The binder covers a patch of the DUF1330 domain-containing protein from Actinomycetota where a helical stretch lies beside beta strands, mixing charged and nonpolar side chains.

Target sequence: MAGYAIITTEVRDESKHAEFLAGVTEAVKAHGGKFLVRGGRTETVAGNWTPSRVAVIEFESYEEAIRWENSSELAAIKGLRDESADVSKIIVEGV

The starting design is a helical minibinder of 93 residues: HNLYSRLGPRERAMLAAADVYEDMLDYKDVSPEEAEAFKQRVLEVGSKGESAEDLLLAAKDLIKARIRKNAPNPREPLLIVDAMVRKLIKEAQ

Backbone model:
């Protein structure tokens, strides 16, 4: 069963956030992840959830998604993320 | 043998540029034909420069041109490519 990271981002510093995104691509690849959604168009069709930027990353398993979240690769670029954006992230198991 | 350990700086920069191409255009899978054409085009453009930086700058321009033609929302990918290539150039120095 695949694992998914679902991420919403409110970007404060677009240029610094792009530096974070460049680094996160390497971390995702190191854990066999694939971006399914990377800042594509969004539309709220019900409720009050209006994220400005959404990413979805597929991993081979829920456990691999958790290992990625806790990885040294991601930890190394956490400062760029924290300085540039407000991030909400969950990890979910697929079917 | 590790192929990367036997390559000079320009060849390593080419392989790094090919990785950036695949990453930035793999929001749709890049066909093997597209990947090969990109590598051939970077070699053509970069063959005149003598440094890894020249090759990386040529690759950046080619990647950004493909993004503008193919991506429905190019702004963010263009910024990411600038950041990726800037990092690669700094590392090559």
């Amino acid at each position: 069963m695949a694992g998914y990271a679902i991420i919403t981002t409110e970007v404060r510093d677009e240029s610094k956030h792009a530096e974070f995104l460049a680094g996160v691509t390497e971390a995702v690849k190191a854990h066999g992840g694939k971006f399914l959604v990377r800042g594509g168009r969004t539309e709220t069709v019900a409720g009050n959830w209006t994220p400005s930027r959404v990413a979805v990353i597929e991993f081979e398993s829920y456990e691999e998604a958790i290992r990625w979240e806790n990885s040294s690769e991601l930890a190394a670029i956490k400062g760029l993320r924290d300085e540039s954006a407000d991030v909400s992230k969950i990890i979910v198991e697929g079917v | 043998h590790n192929l990367y350990s036997r390559l000079g700086p320009r060849e390593r920069a080419m392989l790094a540029a090919a990785d950036v191409y695949e990453d930035m255009l793999d929001y749709k899978d890049v066909s093997p034909e597209e990947a090969e054409a990109f590598k051939q085009r970077v070699l053509e453009v970069g063959s005149k420069g003598e440094s890894a930086e020249d090759l990386l700058l040529a690759a950046k321009d080619l990647i950004k041109a493909r993004i503008r033609k193919n991506a429905p929302n190019p702004r963010e990918p263009l910024l990411i490519v600038d950041a990726m290539v800037r990092k690669l150039i700094k590392e090559a120095q």

All structures and all gains or losses in binding described here are computed, and none has been checked by experiment. Each design is made from, and compared with, the best design so far. Swaps are always in the binder, and residues of the target are marked as such.

## Design 1

Problem: What follows from swapping A to L at position 83, in helix 4?

Solution: The swap is predicted to weaken binding, and is dropped. A83 rests against target E19, whereas the leucine variant cannot be placed reliably. The spot may have room only for a small side chain.

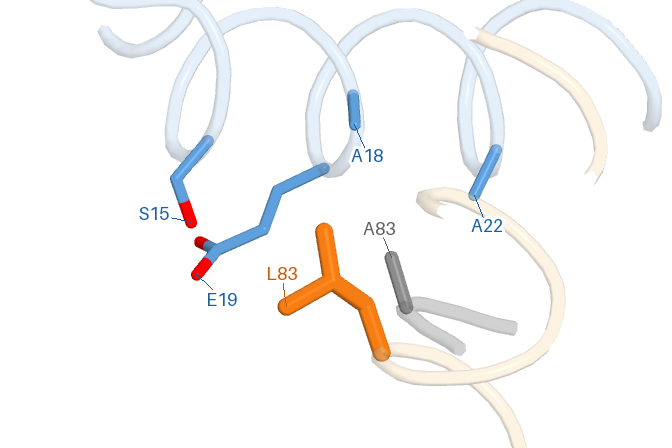
Overlay of A to L at position 83 near target A18 and E19, with the old side chain gray, the new one orange and target residues blue. Only one of the repeated predictions is pictured each time, with dashes for its possible hydrogen bonds; the discussion ignores those that don't recur across predictions.

## Design 2

Problem: How do D to A at position 23, in helix 1, and N to L at position 73, in a loop, fare together?

Solution: By the model, this design is less likely to bind, so neither swap stays. D23 touches target T25 and forms a salt bridge with target K29, while N73 only grazes target G39. Alanine cannot form that bridge, but the new binding arrangement is uncertain and either swap could be responsible.

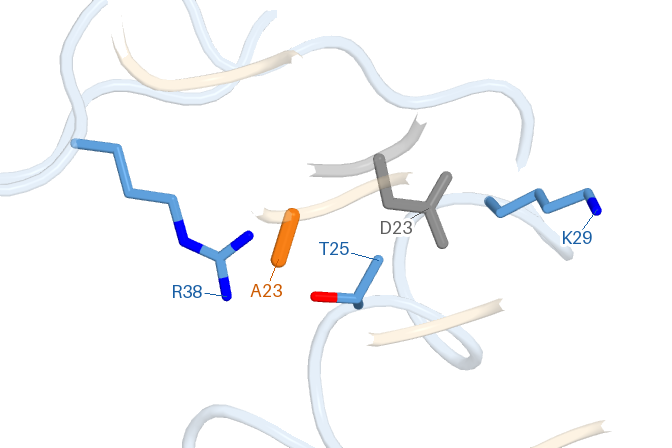
D to A at position 23, beside target T25 and K29.

## Design 3

Problem: Helix 4 takes L to P at position 79 and I to L at position 80. What happens?

Solution: The pair is predicted to destabilize the complex and is discarded. L79 lies against target E14, and I80 against target L21 and A22. The variant has no dependable placement. Proline may disrupt the helix, though the reshaped side chain at 80 could also contribute.

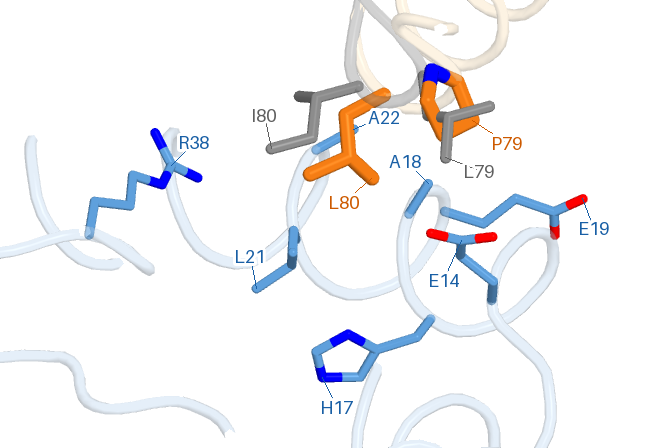
Overlay of L to P at position 79 and I to L at position 80, near target E14, L21 and A22.

## Design 4

Problem: What about E to D at position 76 with I to R at position 80, both in helix 4?

Solution: Predicted binding weakens, and the starting design stands. E76 touches target L21 and pairs with target R53. Aspartate keeps the charge with less reach, while arginine brings charge to the nonpolar contact made by I80. Either might explain why the model cannot settle on an arrangement.

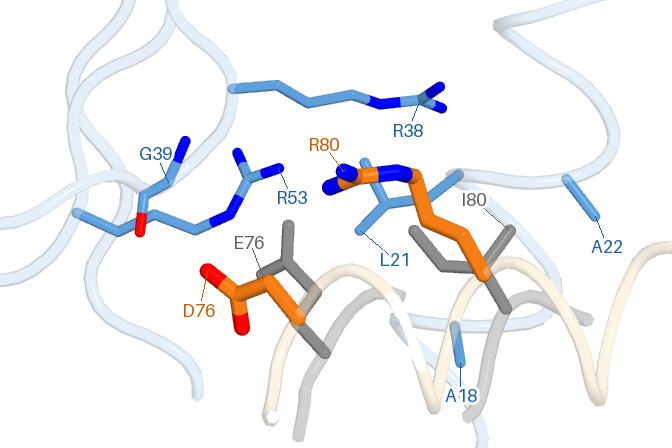
Overlay of E to D at position 76 and I to R at position 80, near target L21, A22 and R53.

## Design 5

Problem: A loop takes K to L at position 28 and D to K at position 29. What is the effect?

Solution: The swaps are predicted to strengthen binding greatly, making this the best design so far. Neither position keeps contact with the target, before or after. Elsewhere, binder D26 gains a salt bridge with target R38, and binder K87 loses its bridge with target E26. The loop may act indirectly by repositioning the end of helix 1, but neither swap can be credited alone.

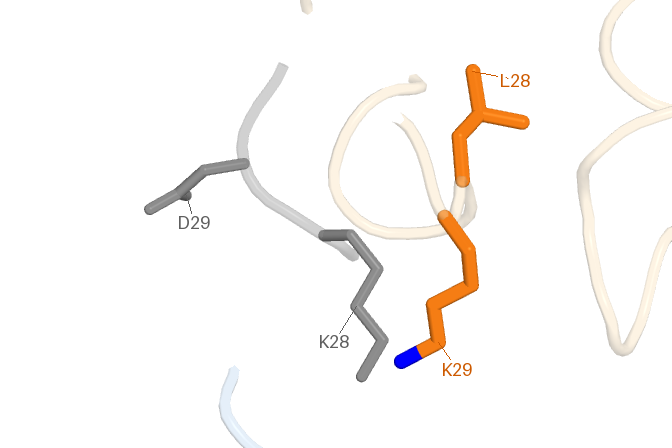
Overlay of K to L at position 28 and D to K at position 29, with no target residue close enough to draw.

## Design 6

Problem: What does D to S at position 23, in helix 1, do?

Solution: Predicted binding is essentially unchanged, and design 5 stays. Serine still touches target T25. It gives up the salt bridge with target K29, but also removes a negative charge close to target E26, so the lost attraction and relieved repulsion may cancel.

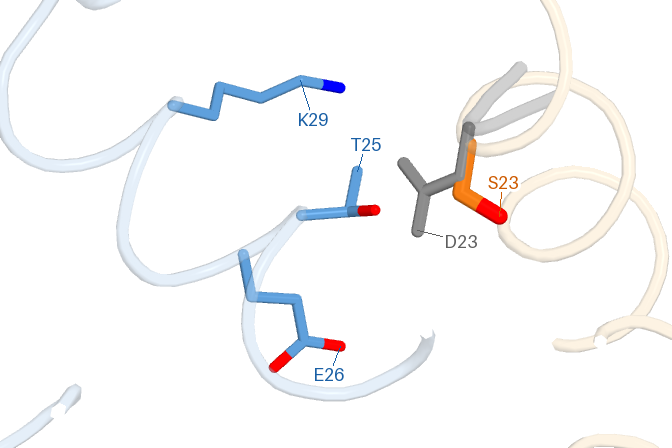
D to S at position 23, beside target T25, E26 and K29.

## Design 7

Problem: How does D to P at position 26, at the end of helix 1, fare?

Solution: The swap is predicted to stabilize the complex and is carried forward. Proline keeps the contact with target F35 but loses the salt bridge with target R38, while binder M84 gains contact with target T25. A nonpolar ring may suit the aromatic F35, and the bridge appears dispensable.

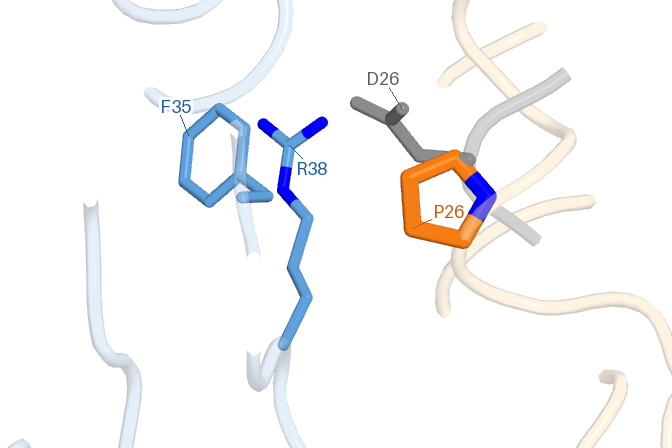
D to P at position 26, beside target F35 and R38.

## Design 8

Problem: What comes of E to K at position 76, in helix 4?

Solution: This design is far less likely to bind, by the model, and is set aside. Glutamate lies against target L21 and bridges to target R53, while the lysine variant finds no trustworthy fit. Reversing the charge probably turns attraction to R53 into repulsion.

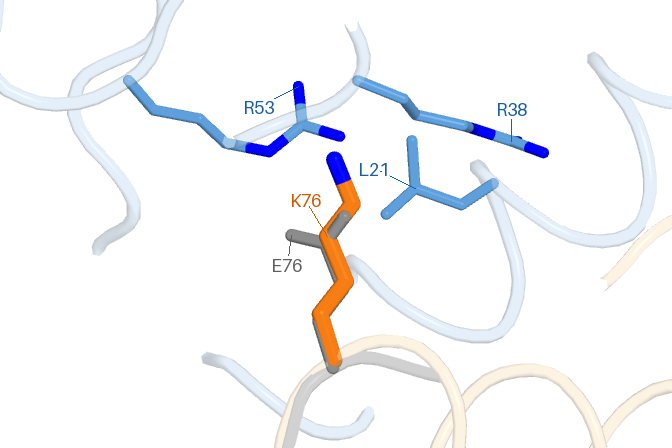
Overlay of E to K at position 76, near target L21 and R53.

## Design 9

Problem: And what of E to R at position 76?

Solution: Arginine is predicted to weaken binding sharply, leaving design 7 in place. Again the model cannot position the binder with confidence. Both long, positive side chains fare badly where glutamate meets target R53, which suggests that reach cannot substitute for negative charge.

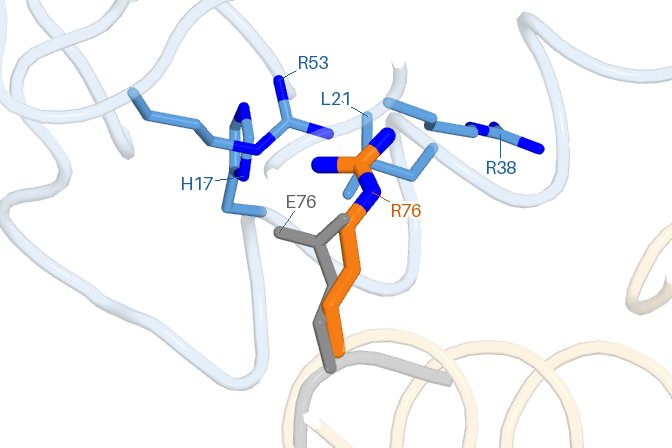
Overlay of E to R at position 76, near target L21, R38 and R53.

## Design 10

Problem: What results from Y to W at position 27, in helix 1, with L to M at position 79, in helix 4?

Solution: A large destabilization of the complex is predicted, and both swaps are dropped. Tryptophan still leans on target R38 but loses tyrosine's hydrogen bond to it. Methionine keeps the contact with target E14 and also reaches target A18. Binder A83 gains contact with A18 as I80 loses it, and binder R75 stops nestling against E14. The lost hydrogen bond or the altered packing could be the cause.

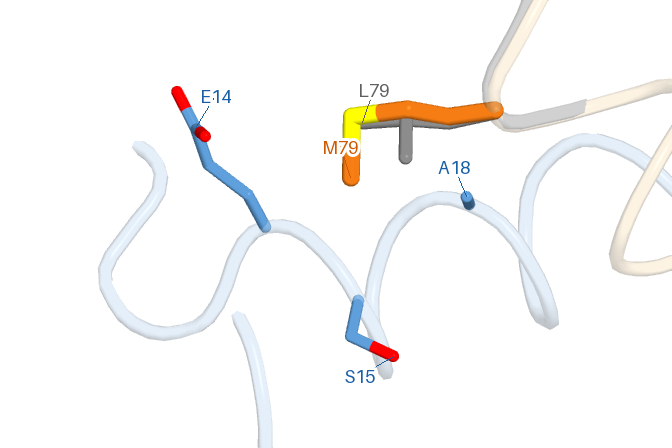
L to M at position 79, beside target E14, S15 and A18.

## Design 11

Problem: Helix 1 takes D to P at position 19 and P to L at position 26. How does it fare?

Solution: The model makes binding much less likely, so neither swap is kept. Binder D19 only brushes target K29, and P26 rests on target F35. The variant's placement is unreliable. Proline within the helix may distort it, or leucine may fit poorly against F35.

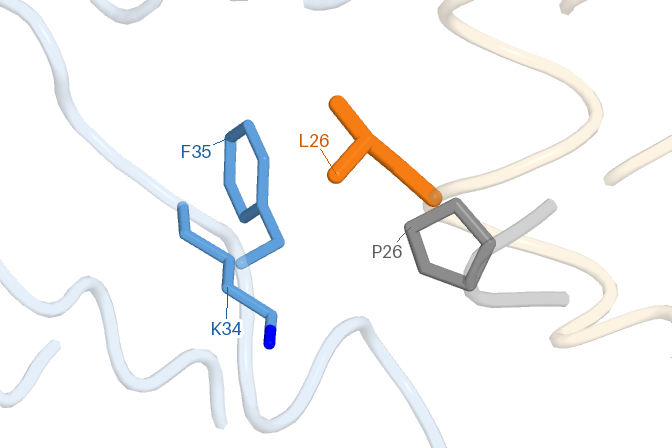
Overlay of P to L at position 26, near target K34 and F35.

## Design 12

Problem: What do E to Q at position 76 and M to F at position 84 do in helix 4?

Solution: Together they are predicted to weaken binding severely, and design 7 remains. No clear binding arrangement emerges. Glutamine resembles glutamate in shape but lacks the charge to pair with target R53. Phenylalanine may also be too bulky where flexible M84 meets target A22 and T25.

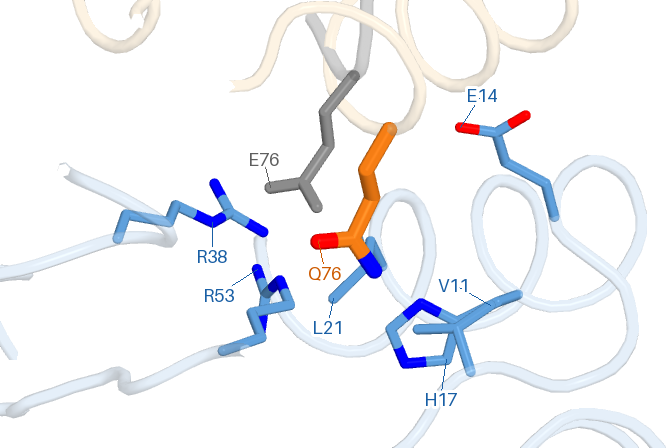
Overlay of E to Q at position 76, near target L21 and R53.

## Design 13

Problem: What follows from P to D at position 26, in helix 1, with V to F at position 85, in helix 4?

Solution: Predicted binding strengthens, and this becomes the best design so far. D26 recovers its salt bridge with target R38 in place of proline's contact with target F35, and binder D23 gains a backbone hydrogen bond to R38. Position 85 makes no lasting target contact with either residue. Yet this design differs from design 5 only by F85 and outranks it, so phenylalanine probably helps indirectly, perhaps through the binder's own packing.

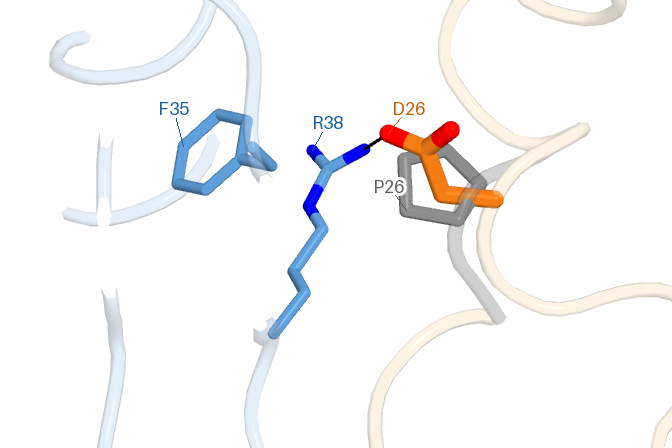
P to D at position 26, beside target F35 and R38.

## Design 14

Problem: What is the effect of R to H at position 66, in helix 3?

Solution: The complex is predicted to be about as stable as before, and the swap is not adopted. Neither side chain engages the target consistently, which fits the neutral result.

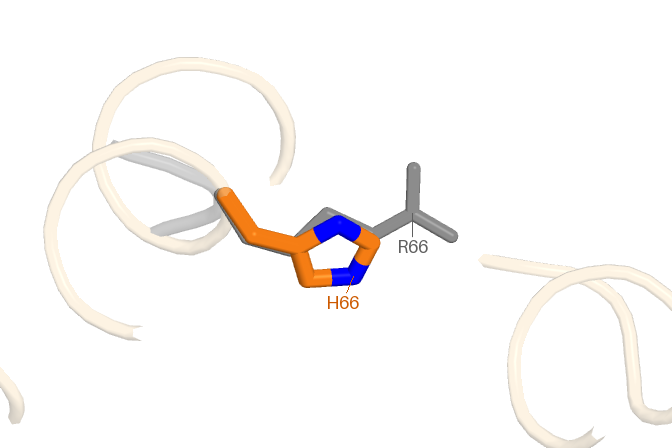
R to H at position 66, with no target residue in drawing range.

## Design 15

Problem: How do D to N at position 19, in helix 1, and L to A at position 55, in helix 3, fare?

Solution: They are predicted to destabilize the complex, so design 13 stays. Neither position holds the target, before or after. However, binder D23 loses its backbone hydrogen bond to target R38, R75 its packing against target E14, and M84 its contact with target T25, while A83 gains contact with target A18. A subtle change in the binder's fold might explain these distant effects.

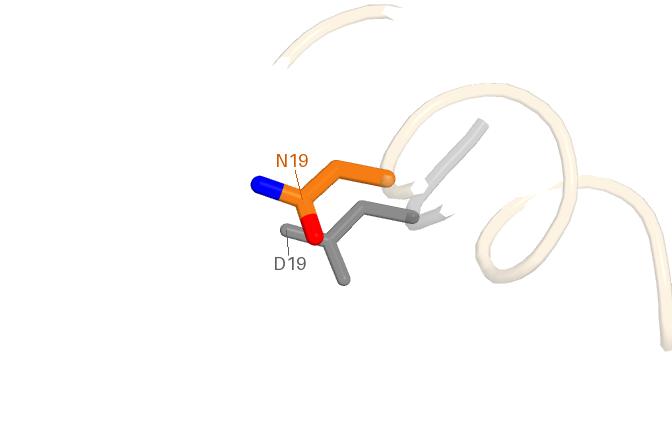
D to N at position 19, with no target residue near enough to show.

## Design 16

Problem: Helix 4 takes L to F at position 79 and M to L at position 84. What happens?

Solution: Binding is predicted to weaken greatly, and both swaps are discarded. F79 still meets target E14, but L84 touches only target A22, losing T25. Binder E76 gains packing against target R53, while D23 loses its backbone hydrogen bond to target R38 and R86 its salt bridge with target E19. Extra bulk at 79 or shorter reach at 84 may shift the helix.

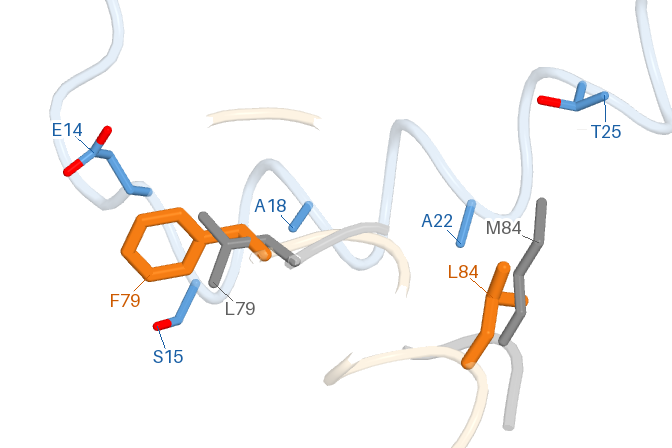
L to F at position 79 and M to L at position 84, beside target E14, A22 and T25.

## Design 17

Problem: What comes of D to Q at position 23, in helix 1, with R to Y at position 86, in helix 4?

Solution: By the model, the design is far less likely to bind, and it is dropped. Glutamine keeps touching target T25 and removes the like charge near target E26, but loses the bridge with target K29 and the backbone hydrogen bond to target R38. Tyrosine gives up the bridge with target E19. Binder R75 and M84 also lose packing against target E14 and T25, respectively. Serine was tolerated at 23 earlier, which casts suspicion on position 86 without clearing glutamine.

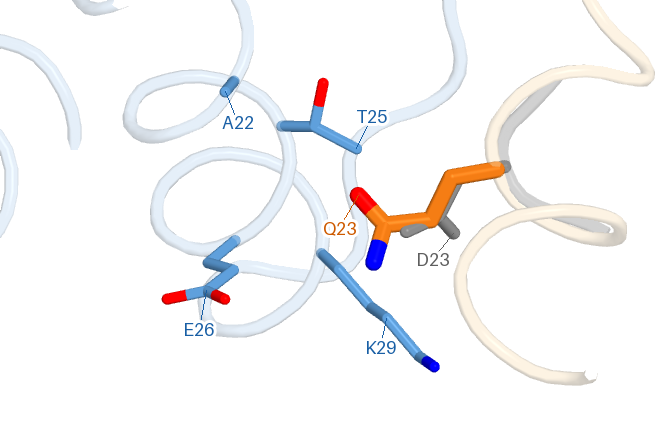
D to Q at position 23, beside target T25, E26 and K29.

## Design 18

Problem: What does Y to W at position 27 do by itself?

Solution: It is predicted to destabilize the complex greatly and is not kept. Tryptophan stays against target R38 but loses the hydrogen bond, and binder D23 and D26 lose their links to R38 too. Tyrosine's hydroxyl and smaller ring probably help organize this cluster. The swap could also account for the result of design 10.

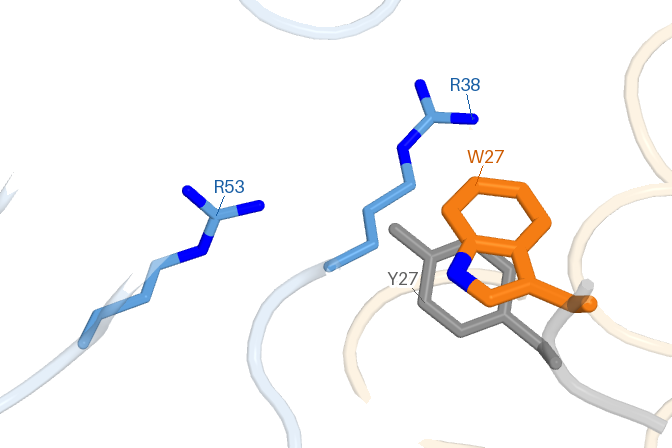
Y to W at position 27, beside target R38 and R53.

## What the target wants

The best overall is design 13, predicted to bind far more strongly than the start. It carries K to L at position 28, D to K at position 29 and V to F at position 85.

Final sequence: HNLYSRLGPRERAMLAAADVYEDMLDYLKVSPEEAEAFKQRVLEVGSKGESAEDLLLAAKDLIKARIRKNAPNPREPLLIVDAMFRKLIKEAQ

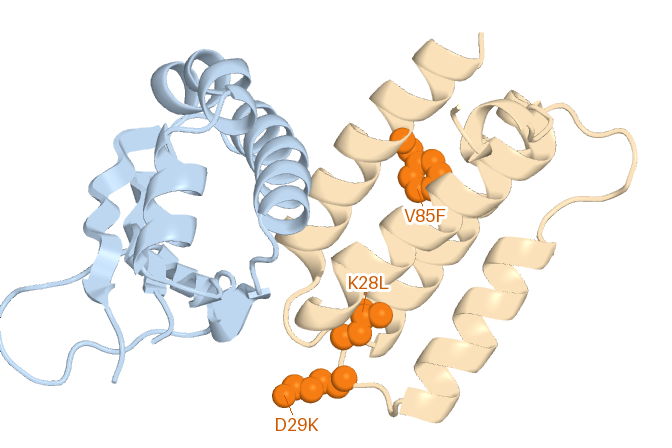
The whole final complex, with the target pale blue, the binder pale orange and side chains that differ from the start as orange spheres.

The predictions favor a binder that engages the target's arginines, most clearly through glutamate at 76 for target R53 and tyrosine at 27 for target R38. Aspartates at 23 and 26 also reach R38, the former through a backbone hydrogen bond, though serine at 23 and proline at 26 are workable.

Along the target's helical surface, the favored design uses nonpolar L79, I80 and M84 against target E14, L21, A22 and T25, and a small A83 beside target E19. Binder R75 and R86 supply positive partners for target E14 and E19. Support from outside the interface also appears to matter, since none of the retained swaps holds the target directly.

The predictions argue against positive charge at 76, tryptophan at 27 and leucine at 83. Proline at 19 or 79, replacements at 80 or 84, and loss of arginine at 86 also call for caution, although these are seen only alongside other swaps.